Designing a helical minibinder against a YbjN domain protein

An arginine in a short loop between strands is the most distinctive residue of this site on the target, a YbjN domain-containing protein from Pseudomonadota. The site also takes in the nearby strands and a C-terminal helix bearing a tryptophan and a phenylalanine.

Target sequence: MDSSDFIQVSDLRSLDKAIRKLGIEAIEGVENGVPVLTVTIGRTLFMATIHNQCLKLMYRLRESDQPGGVDFSNKWNMYNFMGTLIPFTDGYAMKHETLVSNGIVAGNLKDTLTCFAQSISKFQNEWFTLTT

Starting binder, 90 residues: SKKERKKKALEIINRAMDEALEWASEEAGNKEEYIRLYKVIHEGIQGVKIPLKKKIKNGKKIKLDEDLKKSIVEELKKKVRKFREEYLKQ

In silico complex, binder last:
């Protein structure tokens, strides 16, 4: 697959095929009863799916006694290009959504996945440092 | 300094995770099993991070050395082996 190739990713099956052609590890899974792809890159694991003609990426950190900080999330979202951080009472979620209704360039799909993984890693490191 | 100890602890955790993932890639019989073992390691490393964070935050004296990394790797391997035993019985 050439990085300049234009590809259709309209459903989970076509997304799975595209991710595999990019050499990225993924398997089908289920999250809250919804089929997703579990994607692994480096030390990160996140979910990917197609919903409402959007590629949706989601990472979840659950720590039952450590609520997510609104101030930390606001600062993250001000200074970080990839990944919107959402605080919950038991941690955080990070998400990224992009329209793919008319397809996507293969290199942009790869870059989106790898940049999201890099943001997860950066978040994990910053959160560890802040809470230690 | 406390900043240096936090950085060293994070480096040890990351190196331990890398080593455990490399080992799991060699143990898995296929890519699907590898990703499931990966998930076990990813969840297991959180259980290591939390108590280590508490020790550093409370100023407890811990050795951030190769022996700590090895103990973390062995803990992760143990979790993977337990998972594989249950998975293969199905």
């Amino acid at each position: 697959m050439d990085s300049s190739d234009f590809i259709q990713v309209s459903d989970l099956r076509s997304l799975d095929k595209a991710i595999r052609k990019l050499g990225i590890e993924a398997i089908e899974g289920v999250e809250n009863g919804v089929p997703v792809l579990t994607v692994t890159i480096g030390r990160t694991l996140f979910m990917a799916t197609i919903h409402n003609q959007c590629l949706k990426l989601m990472y979840r950190l659950r720590e039952s006694d450590q609520p997510g900080g609104v101030d930390f999330s606001n600062k993250w979202n001000m200074y970080n290009f990839m990944g919107t951080l959402i605080p919950f009472t038991d941690g955080y979620a990070m998400k990224h959504e992009t329209l793919v209704s008319n397809g996507i360039v293969a290199g942009n799909l790869k870059d989106t996945l790898t940049c999201f993984a890099q943001s997860i890693s950066k978040f994990q490191n910053e959160w560890f440092t802040l809470t230690t | 300094s406390k900043k240096e100890r936090k950085k060293k602890a994070l480096e040890i955790i990351n190196r331990a995770m890398d080593e455990a993932l490399e080992w799991a890639s060699e143990e898995a019989g296929n890519k699907e099993e590898y990703i499931r073992l990966y998930k076990v390691i990813h969840e297991g490393i959180q259980g290591v991070k939390i108590p280590l964070k508490k020790k550093i935050k409370n100023g407890k004296k811990i050795k951030l050395d190769e022996d700590l990394k090895k103990s973390i790797v062995e803990e992760l391997k143990k979790k993977v082996r337990k998972f594989r035993e249950e998975y293969l019985k199905q």

Every structure here is computed, and every outcome rests on a predicted interface, not a measured affinity.

The binder meets the target with two helices. Helix 1 runs from the target's C-terminus and Phe128 to the loop arginine, Arg43. Helix 2 runs back from target Glu25 and Ile27, over Leu45, to the C-terminus. Each mutant is made from the best design so far, called the reference, and is compared with it.

1. D18R has a predicted consequence for complex formation: a large loss. Binder Asp18, on helix 1, forms a salt bridge with target Arg43, whereas the mutant cannot be placed reliably on the target. The likely cause is that two like charges now face each other. The starting design remains the reference.

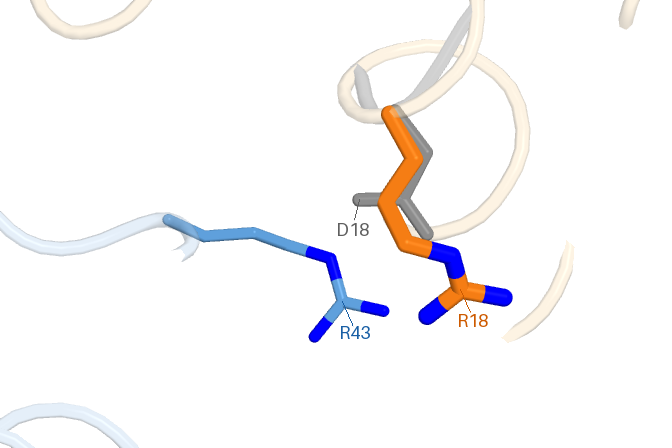
D18R laid onto the reference pose beside target Arg43, with the old side chain in gray, the new one in orange and the target residue in blue. The close-ups each come from a single predicted structure, whose polar contacts are dashed; the text follows the consensus of the predictions, so the two can differ.

2. As long as D18Q is included, the binder is predicted to fall far short of the reference. No dependable binding mode emerges, and Asp18 stays. Glutamine can form hydrogen bonds and does not repel target Arg43, so the result suggests that the negative charge itself matters.

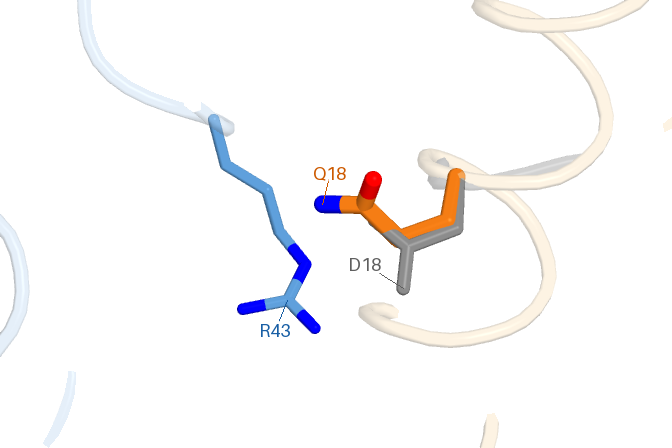
D18Q overlaid on the reference pose, with target Arg43.

3. With D18R and E32D together, the binder is expected to bind far less tightly. The pair removes the salt bridge to target Arg43 and shortens binder Glu32, which rests on target Ile27 from helix 2. The modelled complex is uncertain, and both replacements are dropped. D18R is very damaging alone, so we learn little about E32D.

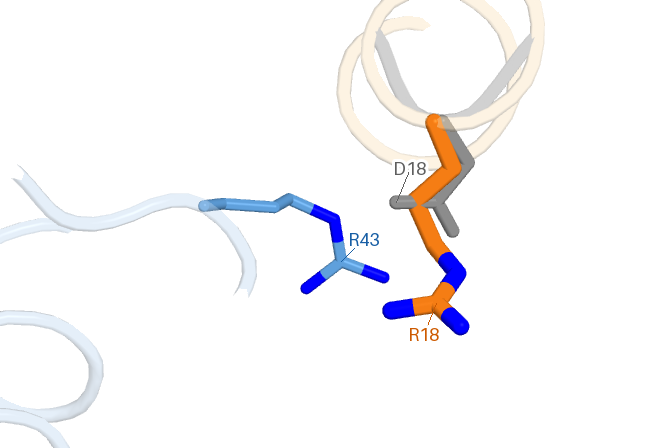
The D18R replacement of this mutant, superimposed on the reference pose near target Arg43.

4. For E32T, the computed effect on complex formation is about nil. Threonine lies against target Ile27 as glutamate does, which suggests that this contact needs neither a charge nor a long side chain. The reference keeps Glu32.

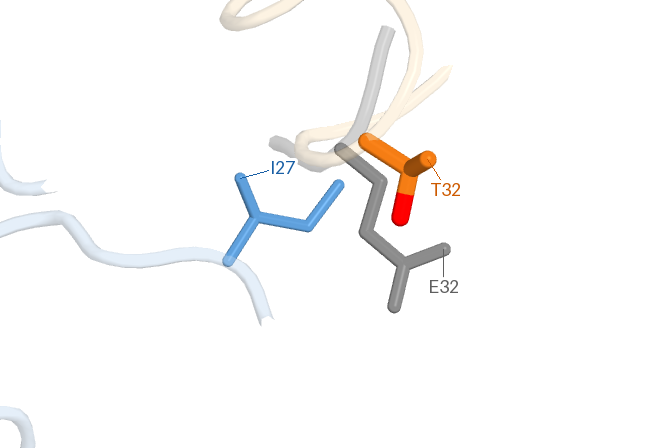
E32T beside target Ile27.

5. Whenever M17Y is present, the binder is predicted to outbind the reference. Met17, on binder helix 1, leans against target Arg43. Tyrosine keeps that packing and adds a hydrogen bond to the arginine's backbone, a plausible source of the gain. Elsewhere, binder Lys6 shifts from target Thr132 toward Phe128, Thr129 and Leu130, and binder Tyr38 stops packing against Arg43. This mutant becomes the reference.

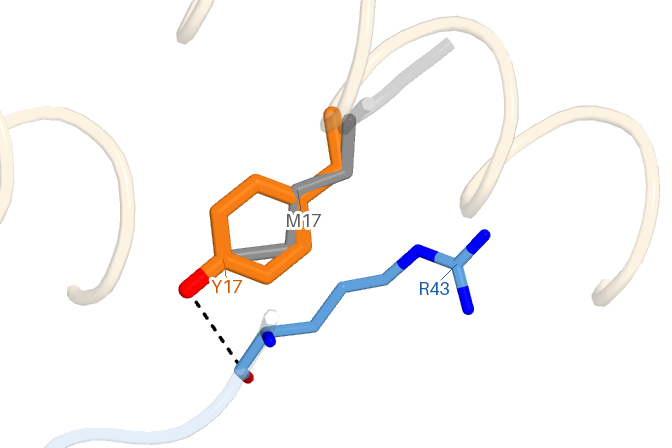
M17Y next to target Arg43.

6. With N14M and Y38L, much weaker binding is expected. Binder Asn14, on helix 1, touches target Arg43, while Tyr38, on helix 2, covers target Thr40, Thr44 and Leu45 and hydrogen bonds to the backbone of Gly42 and Thr44. The mutant finds no convincing placement. Losing polar groups beside this loop may be the cause, but either replacement could be responsible, and neither is kept.

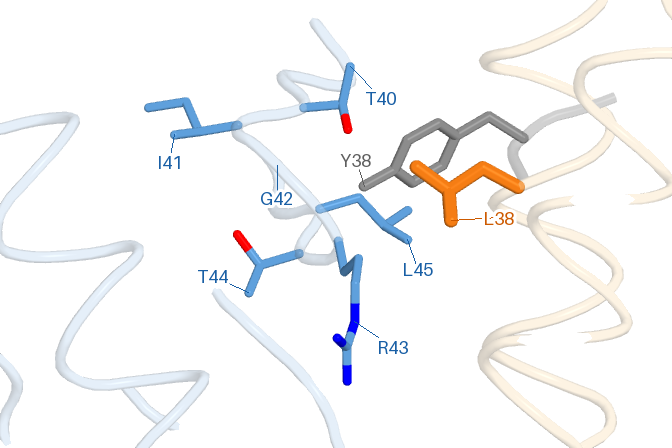
Y38L with the target segment from Thr40 to Leu45.

7. K53V brings a large predicted loss in complex formation. In the current reference, Lys53 on helix 2 lies along target Trp127 and Phe128 and hydrogen bonds to the Trp127 backbone. Valine is short, has no polar tip and is less suited to a helix, any of which may explain why no reliable complex results. Lys53 stays.

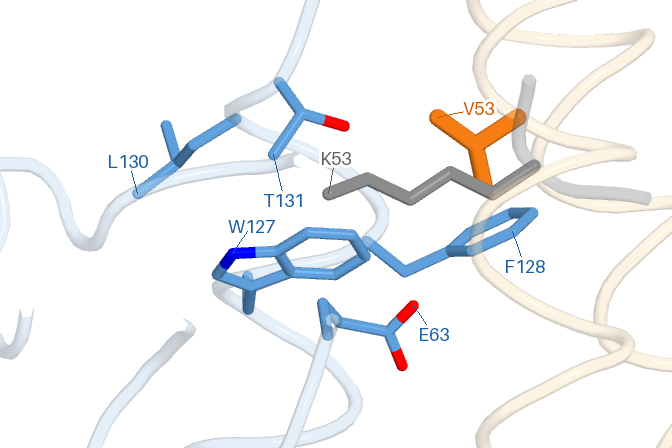
K53V among target Glu63, Trp127, Phe128, Leu130 and Thr131.

8. As long as it carries Q46D and K49E, the binder is expected to underperform the reference badly. Both original residues, on helix 2, hydrogen bond to target Gln124, and Lys49 also lies against target Trp127 and Phe128. The mutant's position on the target is unresolved. Carboxylates may be costly to bury near these rings, though the two effects cannot be separated. The pair is discarded.

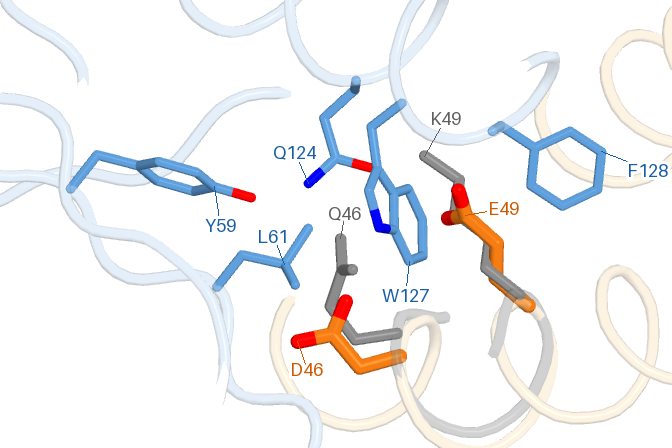
Q46D and K49E laid onto the reference pose, with target Tyr59, Leu61, Gln124, Trp127 and Phe128.

9. With K31R and E32Y, the binder is predicted to hold the target far more weakly. On binder helix 2, Lys31 forms a salt bridge with target Glu25, and Glu32 touches target Ile27. Arginine preserves the charge, so added bulk is one possible cause, but the mutant has no trustworthy model to check. Neither replacement is carried forward.

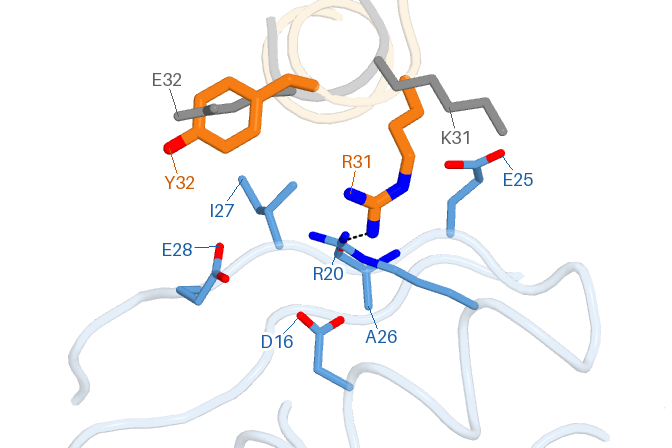
K31R and E32Y near target Asp16, Arg20 and Glu25 through Glu28.

10. S25R yields a computed gain in complex formation. Binder Ser25, on helix 1, makes no lasting contact with the target. The longer arginine reaches target Glu25 and forms a salt bridge, apparently extending the interface at no cost to existing contacts. S25R joins M17Y in the reference.

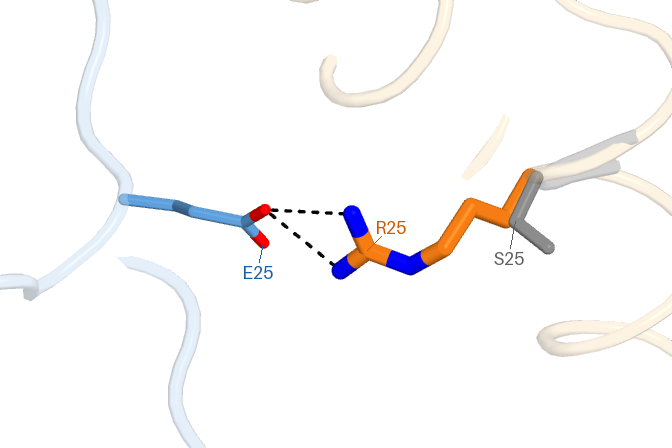
Binder replacement S25R with target Glu25.

11. While K49I is included, the binder is predicted to trail the reference by a wide margin. Isoleucine still touches target Phe128 but loses the lysine's packing against Trp127 and its hydrogen bond to Gln124. Binder Gln46 also lets go of Gln124, and binder Lys6 shifts toward target Thr132. A short, branched side chain probably cannot span both rings. The reference is unchanged.

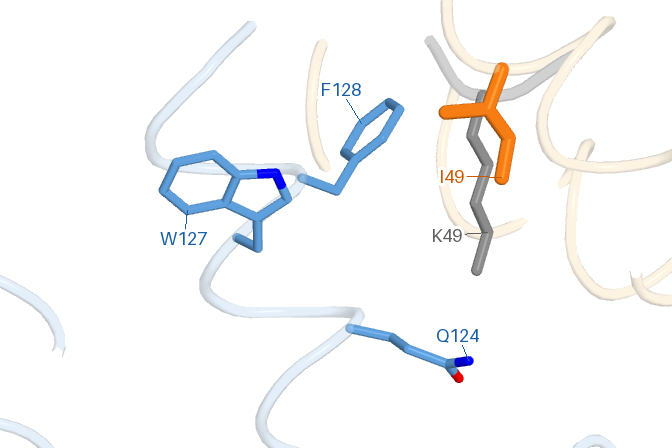
K49I with target Gln124, Trp127 and Phe128.

12. With E32P, the binder is expected to bind much less tightly. Glutamate and proline both only graze target Ile27, so direct contact explains little. Proline lacks a backbone amide hydrogen and may distort helix 2, which would fit binder Arg36 losing its own contact with Ile27. The replacement is rejected.

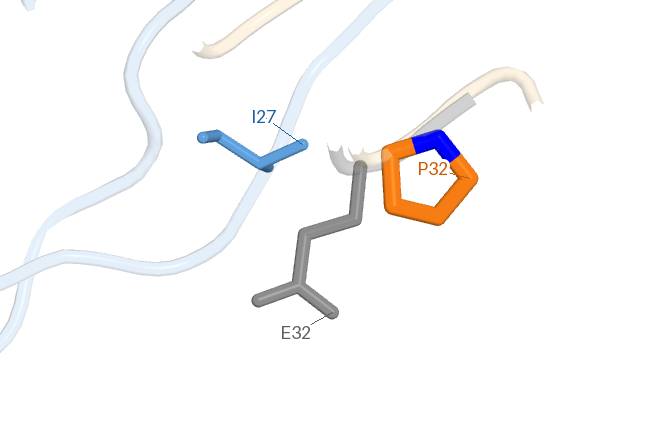
E32P near target Ile27.

13. For Y38H, the modelled result for complex formation is a gain. Histidine gives up the tyrosine's hydrogen bonds to the target backbone and its packing against Thr44, keeps Thr40 and Leu45, and picks up Arg43. Binder Leu21 now also meets Arg43, and binder Glu32 settles against target Ile27. The smaller ring may let both helices seat better. This mutant is the new reference.

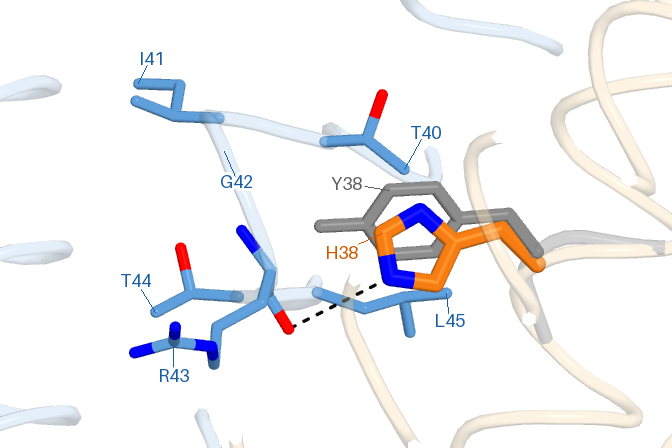
Y38H alongside target residues Thr40 to Leu45.

14. As long as G47D is present, the binder is predicted to underperform the reference. Neither glycine nor aspartate at this helix 2 position makes persistent contact with the target. Binder Lys6 slips toward target Thr132, and binder His38 gains a hydrogen bond to target Thr40, but these shifts do not clearly explain the loss. Gly47 is retained.

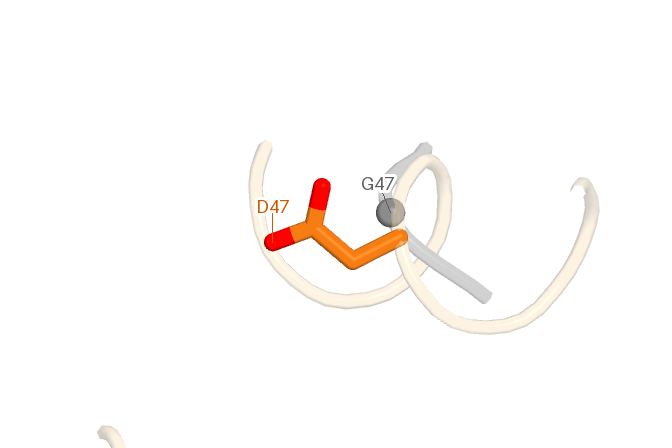
G47D, with no target residue close enough to draw.

15. With K6L and K49M, tighter binding is expected. On binder helix 1, Leu6 keeps the packing against target Phe128 and Thr129 but loses the hydrogen bond to the Leu130 backbone. On helix 2, Met49 loses the bond to target Gln124 yet, unlike isoleucine, covers both Trp127 and Phe128. Binder Gln46 leaves Gln124 to hydrogen bond with target Tyr59 and the Arg60 backbone and to touch Leu61. Nonpolar chains plausibly suit this aromatic patch, although neither replacement can be credited alone. Both enter the reference.

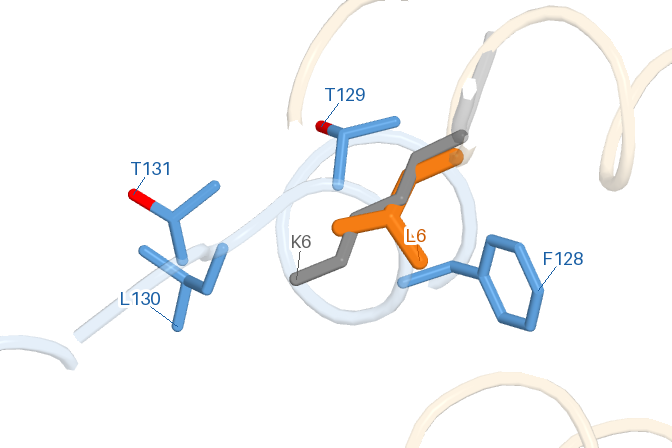
K6L with target Phe128, Thr129, Leu130 and Thr131.

16. I50Y makes no appreciable difference to predicted complex formation. Binder Ile50, on helix 2, sits against target Glu63 and Trp127. Tyrosine keeps both and adds packing and a hydrogen bond to target Asp65, a bond that may merely substitute for one with water. Ile50 stays.

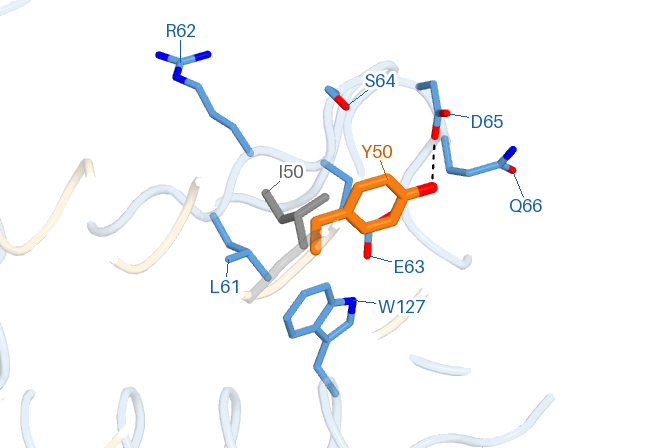
I50Y with target Leu61 through Gln66 and Trp127.

17. When A9G is included, the binder is expected to track the reference closely. Ala9, on helix 1, rests on target Phe128, which glycine only brushes. New contacts from binder Leu52 to Phe128 and from binder Lys3 to target Thr131 may compensate. The replacement is not adopted.

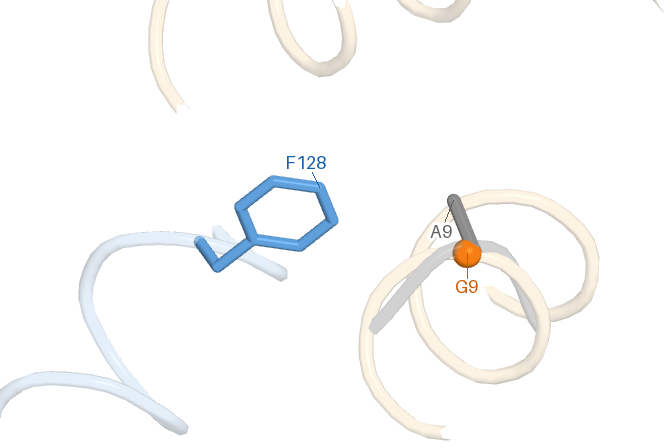
A9G beside target Phe128.

18. With K57L, the binder is predicted to bind about as tightly. Leucine, on helix 2, preserves the contact with target Thr131 but loses the lysine's hydrogen bond to the Thr132 backbone. That bond, at the very end of the target chain, seems to contribute little. The reference keeps Lys57.

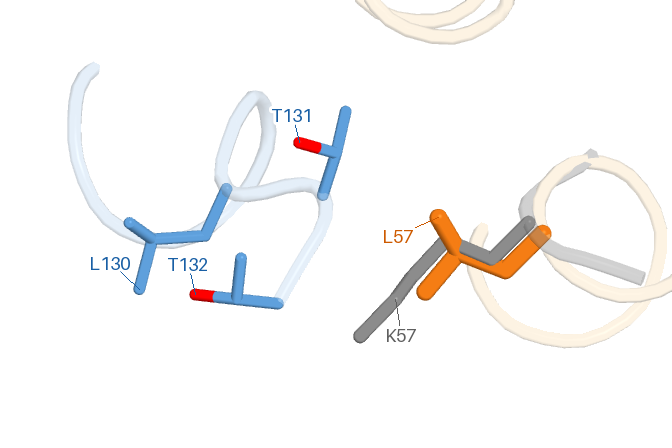
K57L with target Leu130, Thr131 and Thr132.

19. I35H leads to a computed loss in complex formation. Binder Ile35, on helix 2, lies across target Glu25, Ala26 and Ile27. Histidine gains a hydrogen bond to Glu25 but no longer touches Ala26, and binder Leu21, Glu32 and His38 part from target Arg43, Ile27 and Leu45, respectively. The polar ring probably fits less snugly and unsettles the surrounding packing. Ile35 is kept.

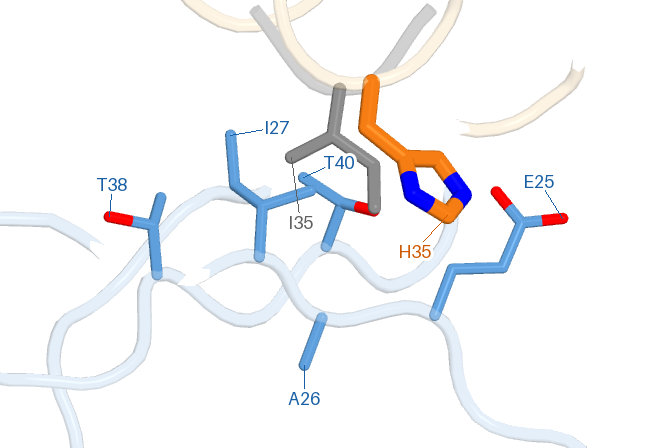
I35H among target Glu25, Ala26, Ile27, Thr38 and Thr40.

The best design overall is mutant 15, which carries K6L, M17Y, S25R, Y38H and K49M. Its interface is modelled with confidence, and it is predicted to bind far better than the starting design.

Final sequence: SKKERLKKALEIINRAYDEALEWAREEAGNKEEYIRLHKVIHEGIQGVMIPLKKKIKNGKKIKLDEDLKKSIVEELKKKVRKFREEYLKQ

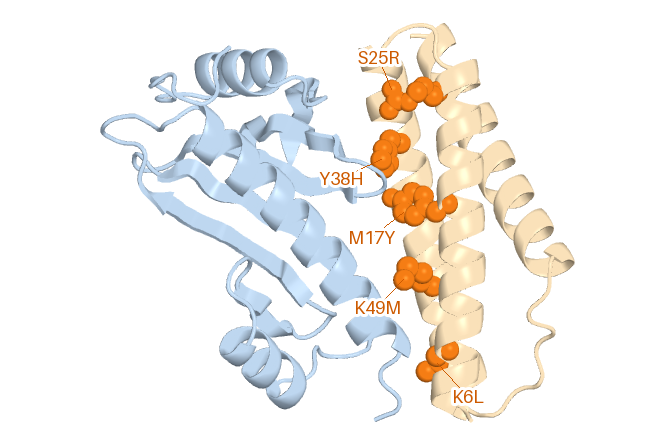
The whole final complex, with the target in pale blue, the binder in pale orange and the side chains that differ from the start as orange spheres.

Around target Arg43, the predictions favor a negative charge at binder position 18, a tyrosine at 17 that reaches the loop backbone, and a compact polar ring, histidine, at 38. Near target Glu25 and Ile27, they favor a long, positive side chain at binder position 25 and the nonpolar isoleucine at 35. Over target Trp127 and Phe128, they favor long, unbranched binder side chains that touch both rings: lysine at 53 and methionine at 49, the latter tested only together with leucine at 6.

Binder positions 9, 32, 50 and 57 each tolerate a replacement with no predicted benefit. The predictions argue against neutralizing or reversing the charge at 18, short branched residues at 49 or 53, proline at 32, histidine at 35 and aspartate at 47. An added hydrogen bond does not guarantee a predicted gain, so it should be judged together with the packing around it.